# Antibody replacements against a bacterial DUF721 protein

The target was a bacterial DUF721 domain-containing protein.

Target sequence: MPFFTVKKVMAQVLKEYNLADDVETCRIFSKWKEIVGERIAEHTNPVRVRERILYVEVDDPLWLAQMKYMKEEILLKIEGMVKGGVIRDIRFFLHHA

Starting antibody Fv, numbered sequentially along each chain: VH: QVQLTESGPGLVAPSQSLSITCTVSGFSLTSYAVHWVRQPPGKGLEWLVVISGDGFTLYNSALKSRLSISKDNSKSQVFLKMNSLQTDDTAMYYCARGRLMDYWGQGTTLTVSS VL: DIELTQSPATLSVTPGDSVSLSCRASQSIDDTLHWYQQKSHESPRLLIKYADDLESGIPSRFSGSGSGTDFTLSINSVETEDFGMYFCQQQYEPPYTFGGGTKLEIK

Modelled complex:
């Protein structure tokens, strides 16, 4: 098989994989309340996924501190609702105006 | 110190049910998930089920019709029930803590034999 | 279900040798591949998470690599306490399957 043909096939696979990740990312955002529950969803907002890290905005320093203890449980629920390769970590940060 | 201990009946006849208990210490069941994994004698590991801190569960689909997981947070106990046992359910049964299974119990042996 | 194929089934070595153990997934699982060690008559022990992230307390002679479908666990200069079974596990999607294992034994 020519090297060019193999390289082209690999590029198409990577592009398709990235599109599949975008769909799964949208599912995480749309299902955020189901994943974390209504109380937590009122204080948090997922804003983006970059390099399989989910960035979540938090509106209160006390909630920010609490969210660190909940990270592993949130990841487990995400893995049950989407494929595990989409998200490997969550970073919580305080909302800034 | 984190510790998990499995306990069960040891020997069970075919077609009966398994009930095994994982008793934990050194952490709260409300903060950590617990998995069940089994290992037939001289063979590899098979993941069965997980229960999260808030009670969310995921089952191995091949066994879901026969498996049930529950827990009692106040007693620090996780329960695995498996129905319709066959001889190929003979294995060591482990519980393990956390999403990534960073601490394991010593295991409890189940033998299914007539 | 995602199948993990480990090779070789058995690897016989002398202490001090460097070895590599292979795990191949039936589909891409990105880096969601974890490695466990199980010594004789013991419970499994987490060695490496996410293909290459060494668990705290594990000796640095252990390392992992790979992404997609092909993964490798490497042990630089095997020590006598390293003999036993090694399992890979995927956590890409349930069921969170394990490989069949590689037995590392003394030659």
């Amino acid at each position: 098989m020519p090297f060019f043909t193999v390289k082209k096939v690999m590029a198409q696979v990577l592009k398709e994989y990235n599109l599949a990740d975008d769909v799964e990312t949208c599912r995480i955002f749309s299902k955020w309340k189901e994943i974390v529950g209504e109380r937590i969803a009122e204080h948090t907002n997922p804003v983006r996924v970059r390099e399989r890290i989910l960035y979540v905005e938090v509106d209160d320093p006390l909630w920010l501190a609490q969210m660190k203890y909940m990270k592993e449980e949130i990841l487990l629920k995400i893995e049950g609702m989407v494929k595990g390769g989409v998200i490997r970590d969550i970073r919580f940060f305080l909302h800034h105006a | 110190q984190v510790q998990l201990t499995e306990s069960g009946p040891g020997l069970v006849a075919p077609s009966q049910s398994l009930s095994i208990t994982c008793t934990v210490s050194g952490f709260s069941l409300t903060s950590y998930a617990v998995h069940w994994v089994r290992q037939p004698p001289g063979k590899g590991l098979e993941w069965l089920v997980v229960i999260s801190g808030d009670g969310f569960t995921l089952y191995n689909s091949a066994l879901k019709s026969r498996l049930s997981i529950s827990k009692d947070n106040s007693k620090s106990q996780v329960f695995l029930k498996m129905n319709s046992l066959q001889t190929d359910d003979t294995a060591m049964y482990y519980c393990a803590r956390g999403r990534l299974m960073d601490y394991w119990g010593q295991g409890t042996t189940l033998t299914v034999s007539s | 279900d995602i199948e993990l194929t480990q090779s070789p089934a058995t690897l016989s070595v002398t202490p001090g040798d460097s070895v590599s153990l292979s795990c191949r997934a039936s589909q891409s699982i990105d880096d969601t591949l974890h490695w466990y060690q199980q010594k004789s008559h013991e419970s499994p022990r987490l060695l490496i998470k996410y293909a290459d992230d060494l668990e705290s307390g594990i000796p640095s002679r252990f390392s992992g690599s790979g992404s997609g479908t092909d993964f490798t666990l490497s042990i630089n200069s095997v020590e006598t306490e390293d003999f036993g079974m090694y399992f890979c596990q995927q956590q890409y999607e349930p069921p969170y399957t394990f490989g069949g294992g590689t037995k590392l034994e003394i030659k």

All structures and binding outcomes here were computed, and none was measured.

## The CDR3 loops and their neighbours

The first mutant combined heavy-chain R99E with light-chain D31N. R99 had formed salt bridges with target E72 and E79 and rested against L75 and L76, while D31 had paired with target R52 and R88. The mutant was predicted to impair binding severely, and no reliable complex could be modelled. Placing an acid beside two glutamates and removing one from beside two arginines could each have contributed.

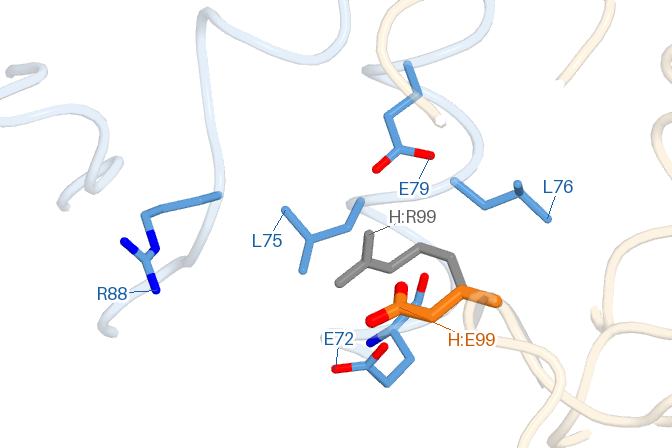
Heavy-chain R99E overlaid on the earlier pose near target E72, L75, L76 and E79, with the old side chain gray, the new one orange and target residues blue. Throughout, dashed lines are the polar contacts of just the one model drawn; the description keeps to bonds found in a majority of the models.

Light-chain Y92G removed a ring that had lain against target K83 and G85, at a position whose backbone hydrogen-bonded to that of G84. It was predicted to be deleterious. The backbone bond survived, and heavy-chain S52 gained a bond to target E73, but glycine offered no side chain to cover the target loop, which probably explained the loss.

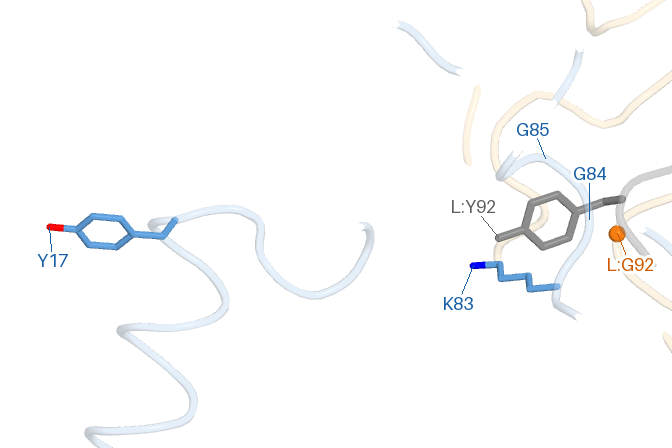
Light-chain Y92G beside target K83, G84 and G85.

Heavy-chain R99Y exchanged the CDR-H3 arginine, with its salt bridges to target E72 and E79, for an uncharged aromatic residue. This was predicted to improve binding, and the mutant became the current lead. Tyrosine lay against target E72, L75, L76 and E79 and hydrogen-bonded to E79. Heavy-chain S52 and D54 gained hydrogen bonds to target E73 as A33 lost one. A broad ring with a polar tip apparently suited this mixed patch of leucines and acids better than a positive charge did.

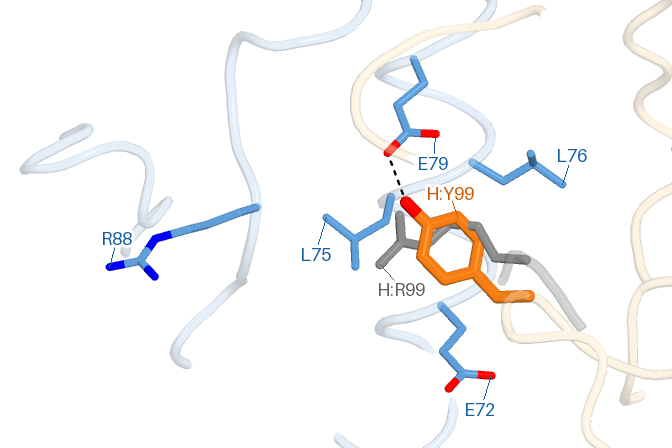
Heavy-chain R99Y among target E72, L75, L76 and E79.

Heavy-chain A33W was tested with light-chain Q91N and P94N. In the current lead, A33 had only grazed target L76, and Q91 and P94 had grazed E79. The mutant was far inferior by the score and yielded no dependable pose. Tryptophan may have been too bulky for the space, though its effect could not be separated from the others.

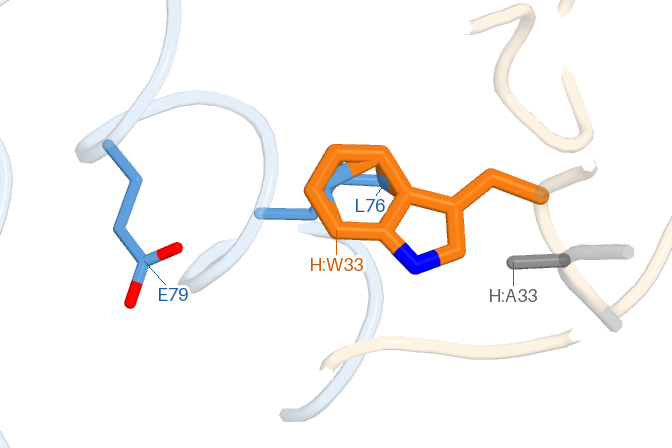
Heavy-chain A33W with target L76 and E79.

## The CDR1 and CDR2 loops

The next mutant carried heavy-chain Y32S, G53S and L58I. Y32 had made no lasting contact, G53 had formed a backbone hydrogen bond to target E73, and L58 had leaned on target G80. The combination was predicted to be beneficial, and all three were carried forward. S32 stayed clear of the target, S53 added a side-chain hydrogen bond to E73, and I58 reached L76 as well as G80. Either new contact could have helped, but neither was tested alone.

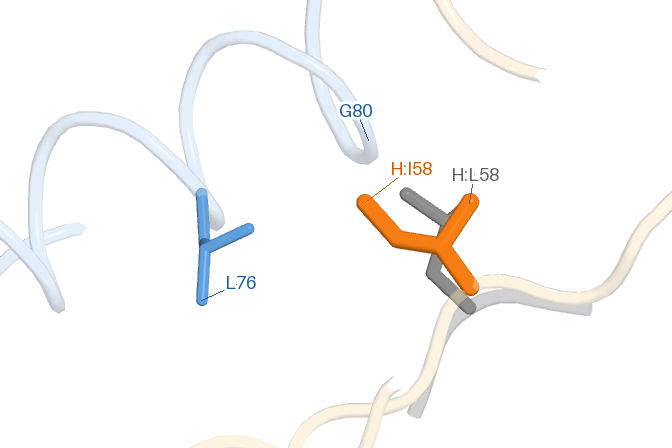
Heavy-chain L58I beside target L76 and G80.

Heavy-chain S32T and light-chain Y50R altered a serine with no regular partner and a tyrosine that brushed target R88. The pair was predicted to impair binding. T32 grazed target E73, while R50 found no stable partner. Despite small gains elsewhere, light-chain D31 lost its salt bridge to target R88, and heavy-chain S52 and D54 lost contacts with E73. An added positive charge near R88 plausibly disturbed the fit.

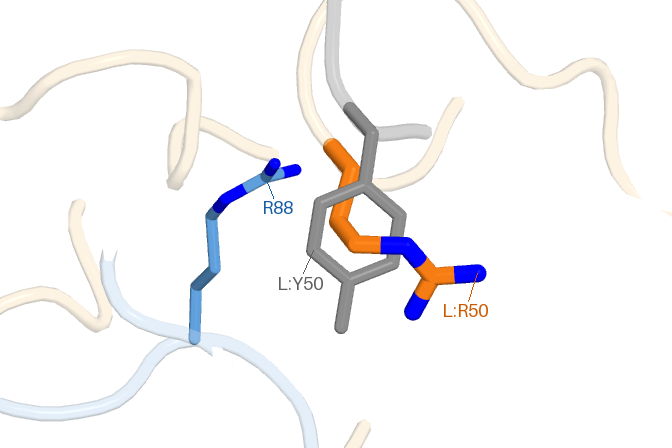
Light-chain Y50R near target R88.

Heavy-chain D54E and light-chain D53E each lengthened an acid by one carbon. D54 had paired with target K77 while sitting against the like-charged E73, and D53 had lacked a consistent contact. The mutant was superior by the score and became the current lead. E54 retained those interactions and made a backbone hydrogen bond to E73. E53 formed a new salt bridge with target R88, against which light-chain Y50 now settled. The extra reach toward R88 was a likely contributor, although the replacements were not separated.

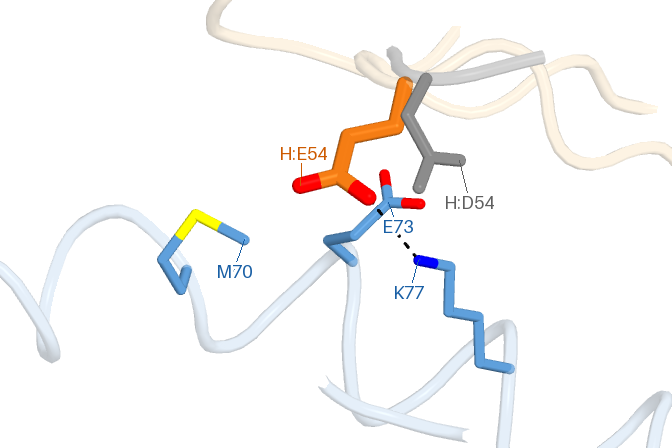
Heavy-chain D54E with target M70, E73 and K77.

Light-chain T32S removed a methyl group from a residue that hydrogen-bonded to target R52. It was predicted to be neutral, so the current lead was retained. Serine only skimmed R52, suggesting that this bond contributed little.

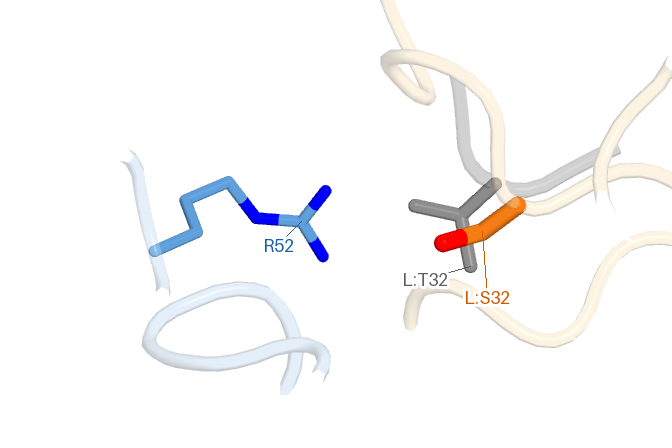
Light-chain T32S beside target R52.

Light-chain D52S replaced a CDR-L2 acid that had no persistent contact with the target. This too was predicted to be neutral and was not adopted. Serine likewise stayed out of reach, so the lost charge probably had little to act on.

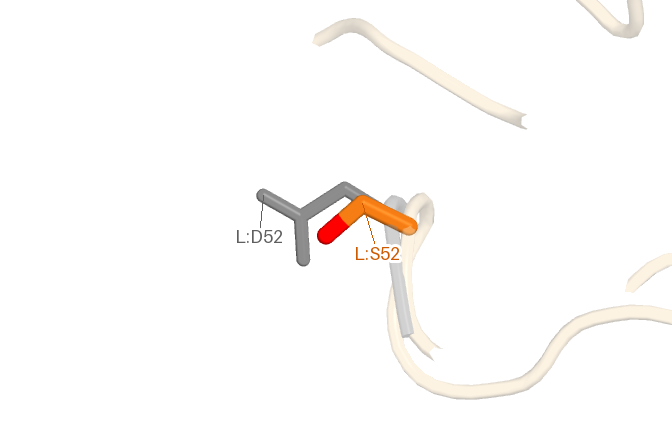
Light-chain D52S, with no target residue close enough to be drawn.

## The face of the target helix

Heavy-chain F56A removed a CDR-H2 ring that had spanned target L76, K77, G80 and M81. The replacement was predicted to be strongly deleterious. Alanine touched only K77, and a new contact between heavy-chain S52 and target L76 did not compensate. Because glycine has no side chain, G80 probably left a shallow hollow in the helix surface that a ring could fill and a methyl group could not.

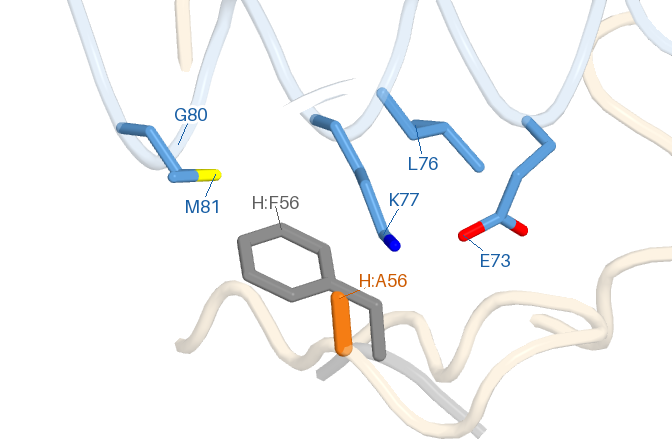
Heavy-chain F56A facing target L76, K77, G80 and M81.

Heavy-chain Y99T came with light-chain D30G and P94Q. Y99 had covered target E72, L75, L76 and E79, D30 had formed a salt bridge with target R52, and P94 had rested on E79. This mutant was inferior by the score. T99 hydrogen-bonded to E72 but lost the other three residues, and G30 scarcely reached R52. Q94 made a backbone hydrogen bond to E79, which light-chain Y96 also leaned against. These gains apparently did not offset the lost ring and salt bridge.

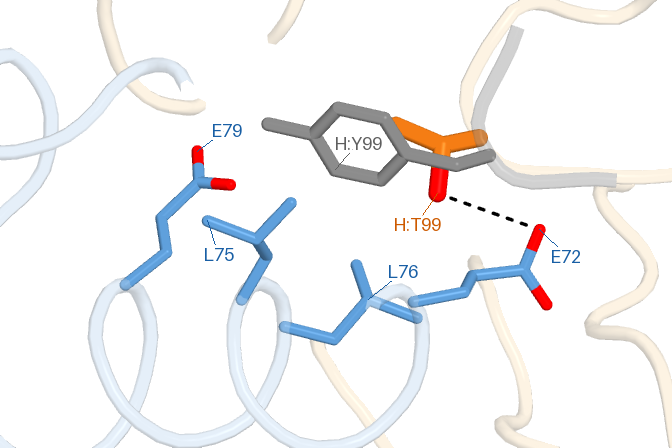
Heavy-chain Y99T with target E72, L75, L76 and E79.

Heavy-chain S52N, F56M and G98D were introduced together. S52 had hydrogen-bonded to target E73, F56 had covered the patch around target G80, and G98 had lightly touched target E72. Binding was predicted to be greatly impaired, with no trustworthy pose to inspect. Possible causes included the loss of the flat ring and the arrival of an acid beside E72.

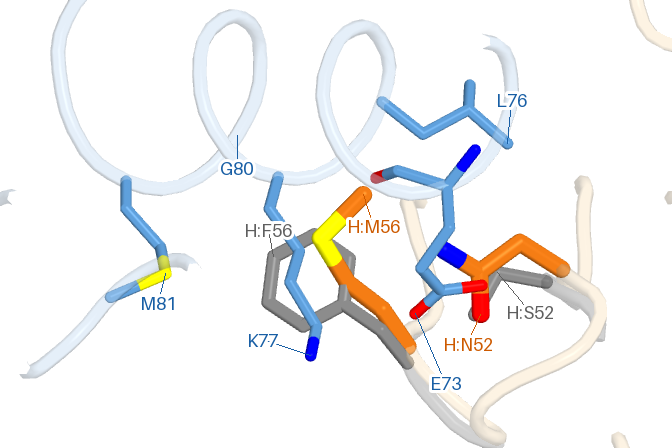
Heavy-chain F56M and S52N overlaid on the earlier pose near target E73, L76, K77, G80 and M81.

## The target's loops and acidic side chains

Light-chain Y92S changed a tyrosine that, in the current lead, lay against target R52 and G85 and shared a backbone hydrogen bond with G85. It was predicted to be highly deleterious. Serine preserved the backbone bond but lost the side-chain packing, and light-chain T32 lost its bond to R52. As with glycine earlier, the backbone bond alone seemed insufficient.

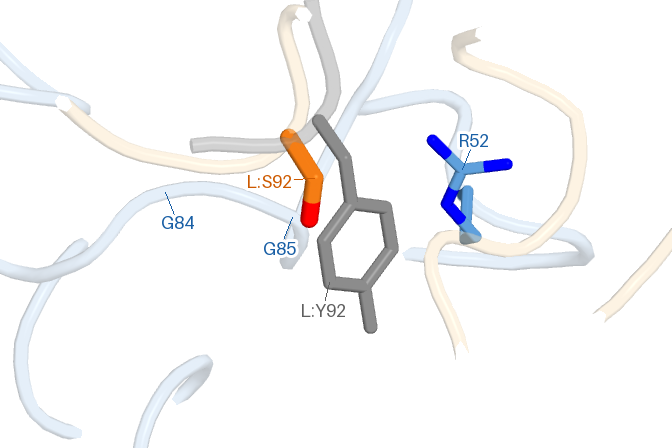
Light-chain Y92S beside target R52, G84 and G85.

Light-chain E53Q and Y92L replaced the acid paired with target R88 and the ring lying against target R52 and G85. The mutant was predicted to impair binding. Q53 held no lasting contact. L92 kept both the packing and the backbone bond at G85 but missed R52, as did light-chain T32. The loss was smaller than with serine at 92, suggesting that leucine partly stood in for the ring, and E53Q may have accounted for some of it.

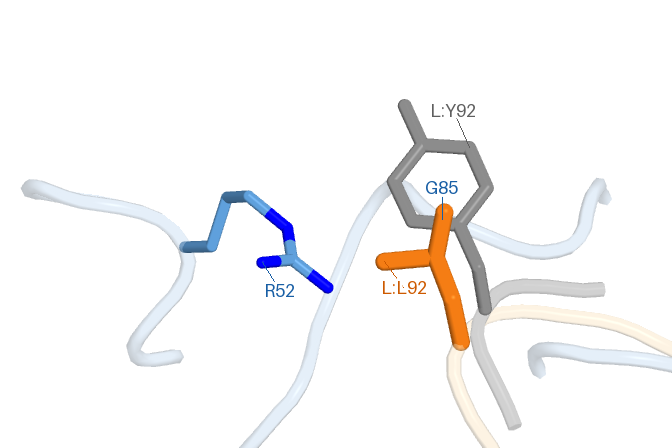
Light-chain Y92L with target R52 and G85.

Heavy-chain E54T was paired with light-chain T32S. E54 had bridged to target K77 while lying against E73, and T32 had hydrogen-bonded to target R52. The result was about level by the score, and the current lead stood. T54 gave up the salt bridge but removed the like-charge pairing and added a side-chain hydrogen bond to E73, effects that may have cancelled. This time S32 kept the bond to R52.

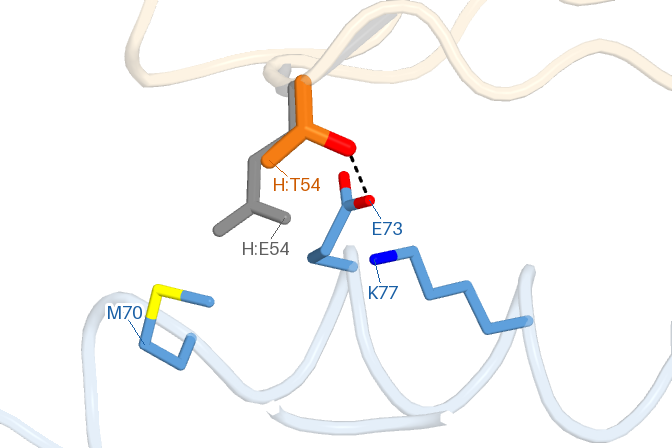
Heavy-chain E54T with target M70, E73 and K77.

Heavy-chain S32R and light-chain D31Q replaced a serine that grazed target E72 and an acid that bridged target R52 and R88. Together they were predicted to be neutral and were not kept. R32 formed a salt bridge with E72, which heavy-chain A33 also contacted. Q31 lost both arginines, and light-chain Y50 slipped off R88. A gain on one chain may have masked a loss on the other.

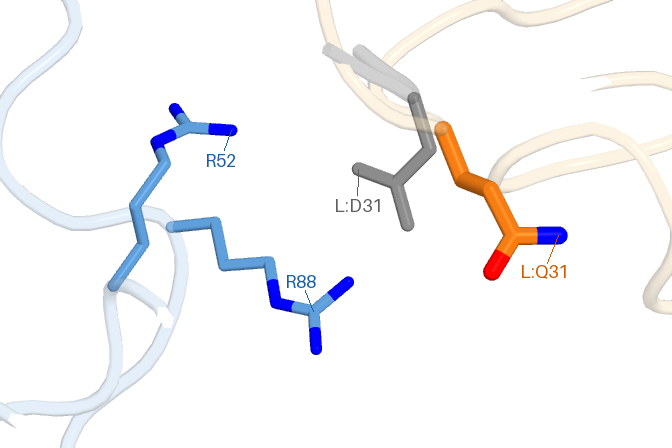
Light-chain D31Q near target R52 and R88.

## The aromatic positions and their surroundings

Heavy-chain Y99H was combined with light-chain D30E and E93L. Y99 had covered target E72, L75, L76 and E79, D30 had paired with target R52, and E93 had rested against target G84. The mutant was markedly inferior by the score. H99 retained everything except L75, E30 kept the salt bridge, and L93 contacted target K83 instead of G84. Light-chain Y92 shifted from target R52 and G85 toward K83 and G84, and light-chain T32 lost its bond to R52. The smaller ring and this shift may both have mattered, but the contacts did not fully explain so large a drop.

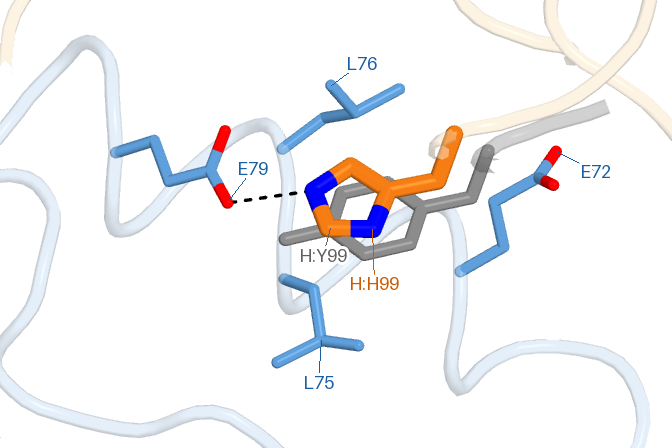
Heavy-chain Y99H among target E72, L75, L76 and E79.

Heavy-chain S53K and F56W were tested with light-chain E93H. S53 had hydrogen-bonded to target E73, F56 had covered target L76, K77, G80 and M81, and E93 had touched target G84. The set was predicted to impair binding drastically, and no credible pose emerged. The larger heavy-chain residues may have crowded the helix, although no single replacement could be blamed.

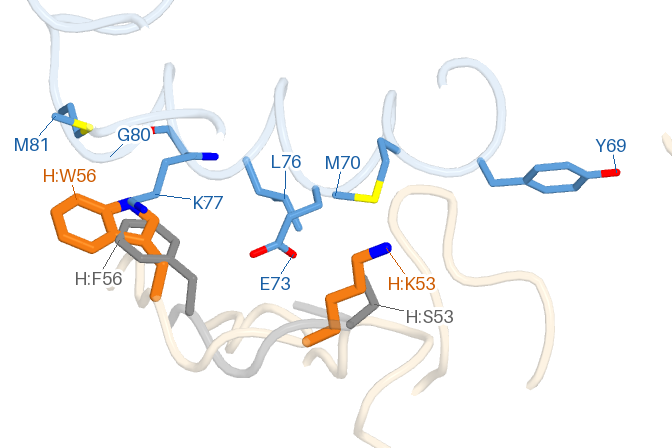
Heavy-chain F56W and S53K near target E73, L76, K77, G80 and M81.

## The whole interface

The best design overall carried heavy-chain Y32S, G53S, D54E, L58I and R99Y with light-chain D53E. It was far superior to the starting antibody by the score, and its interface was modelled with confidence.

Final sequence: VH: QVQLTESGPGLVAPSQSLSITCTVSGFSLTSSAVHWVRQPPGKGLEWLVVISSEGFTIYNSALKSRLSISKDNSKSQVFLKMNSLQTDDTAMYYCARGYLMDYWGQGTTLTVSS VL: DIELTQSPATLSVTPGDSVSLSCRASQSIDDTLHWYQQKSHESPRLLIKYADELESGIPSRFSGSGSGTDFTLSINSVETEDFGMYFCQQQYEPPYTFGGGTKLEIK

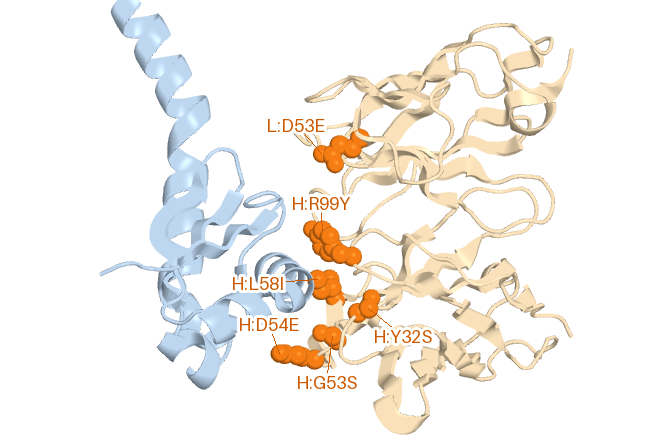
The final complex, with the target pale blue, the antibody pale orange and the side chains that differ from the start shown as orange spheres.

The predictions favored three aromatic residues, each supported by a single-replacement comparison. Heavy-chain F56 covered target L76, K77, G80 and M81. Heavy-chain Y99 covered target L75 and L76 while hydrogen-bonding to E79, and outperformed arginine despite the nearby acids. Light-chain Y92 lay against target R52 and G85.

Around these rings, the models favored small hydroxyl residues at heavy-chain 52 and 53 for target E73, a branched hydrophobic residue at heavy-chain 58, and acids at light-chain 30, 31 and 53 for target R52 and R88. That evidence was less direct, since it came from combined replacements. Light-chain 32 and 52 tolerated serine, and heavy-chain 54 appeared to accept threonine.

The predictions argued most clearly against stripping away the rings. More tentatively, they disfavored swapping them for other large side chains, adding bulk at heavy-chain 33 or 53, and placing acids at heavy-chain 98 or 99 or a positive charge beside target R88.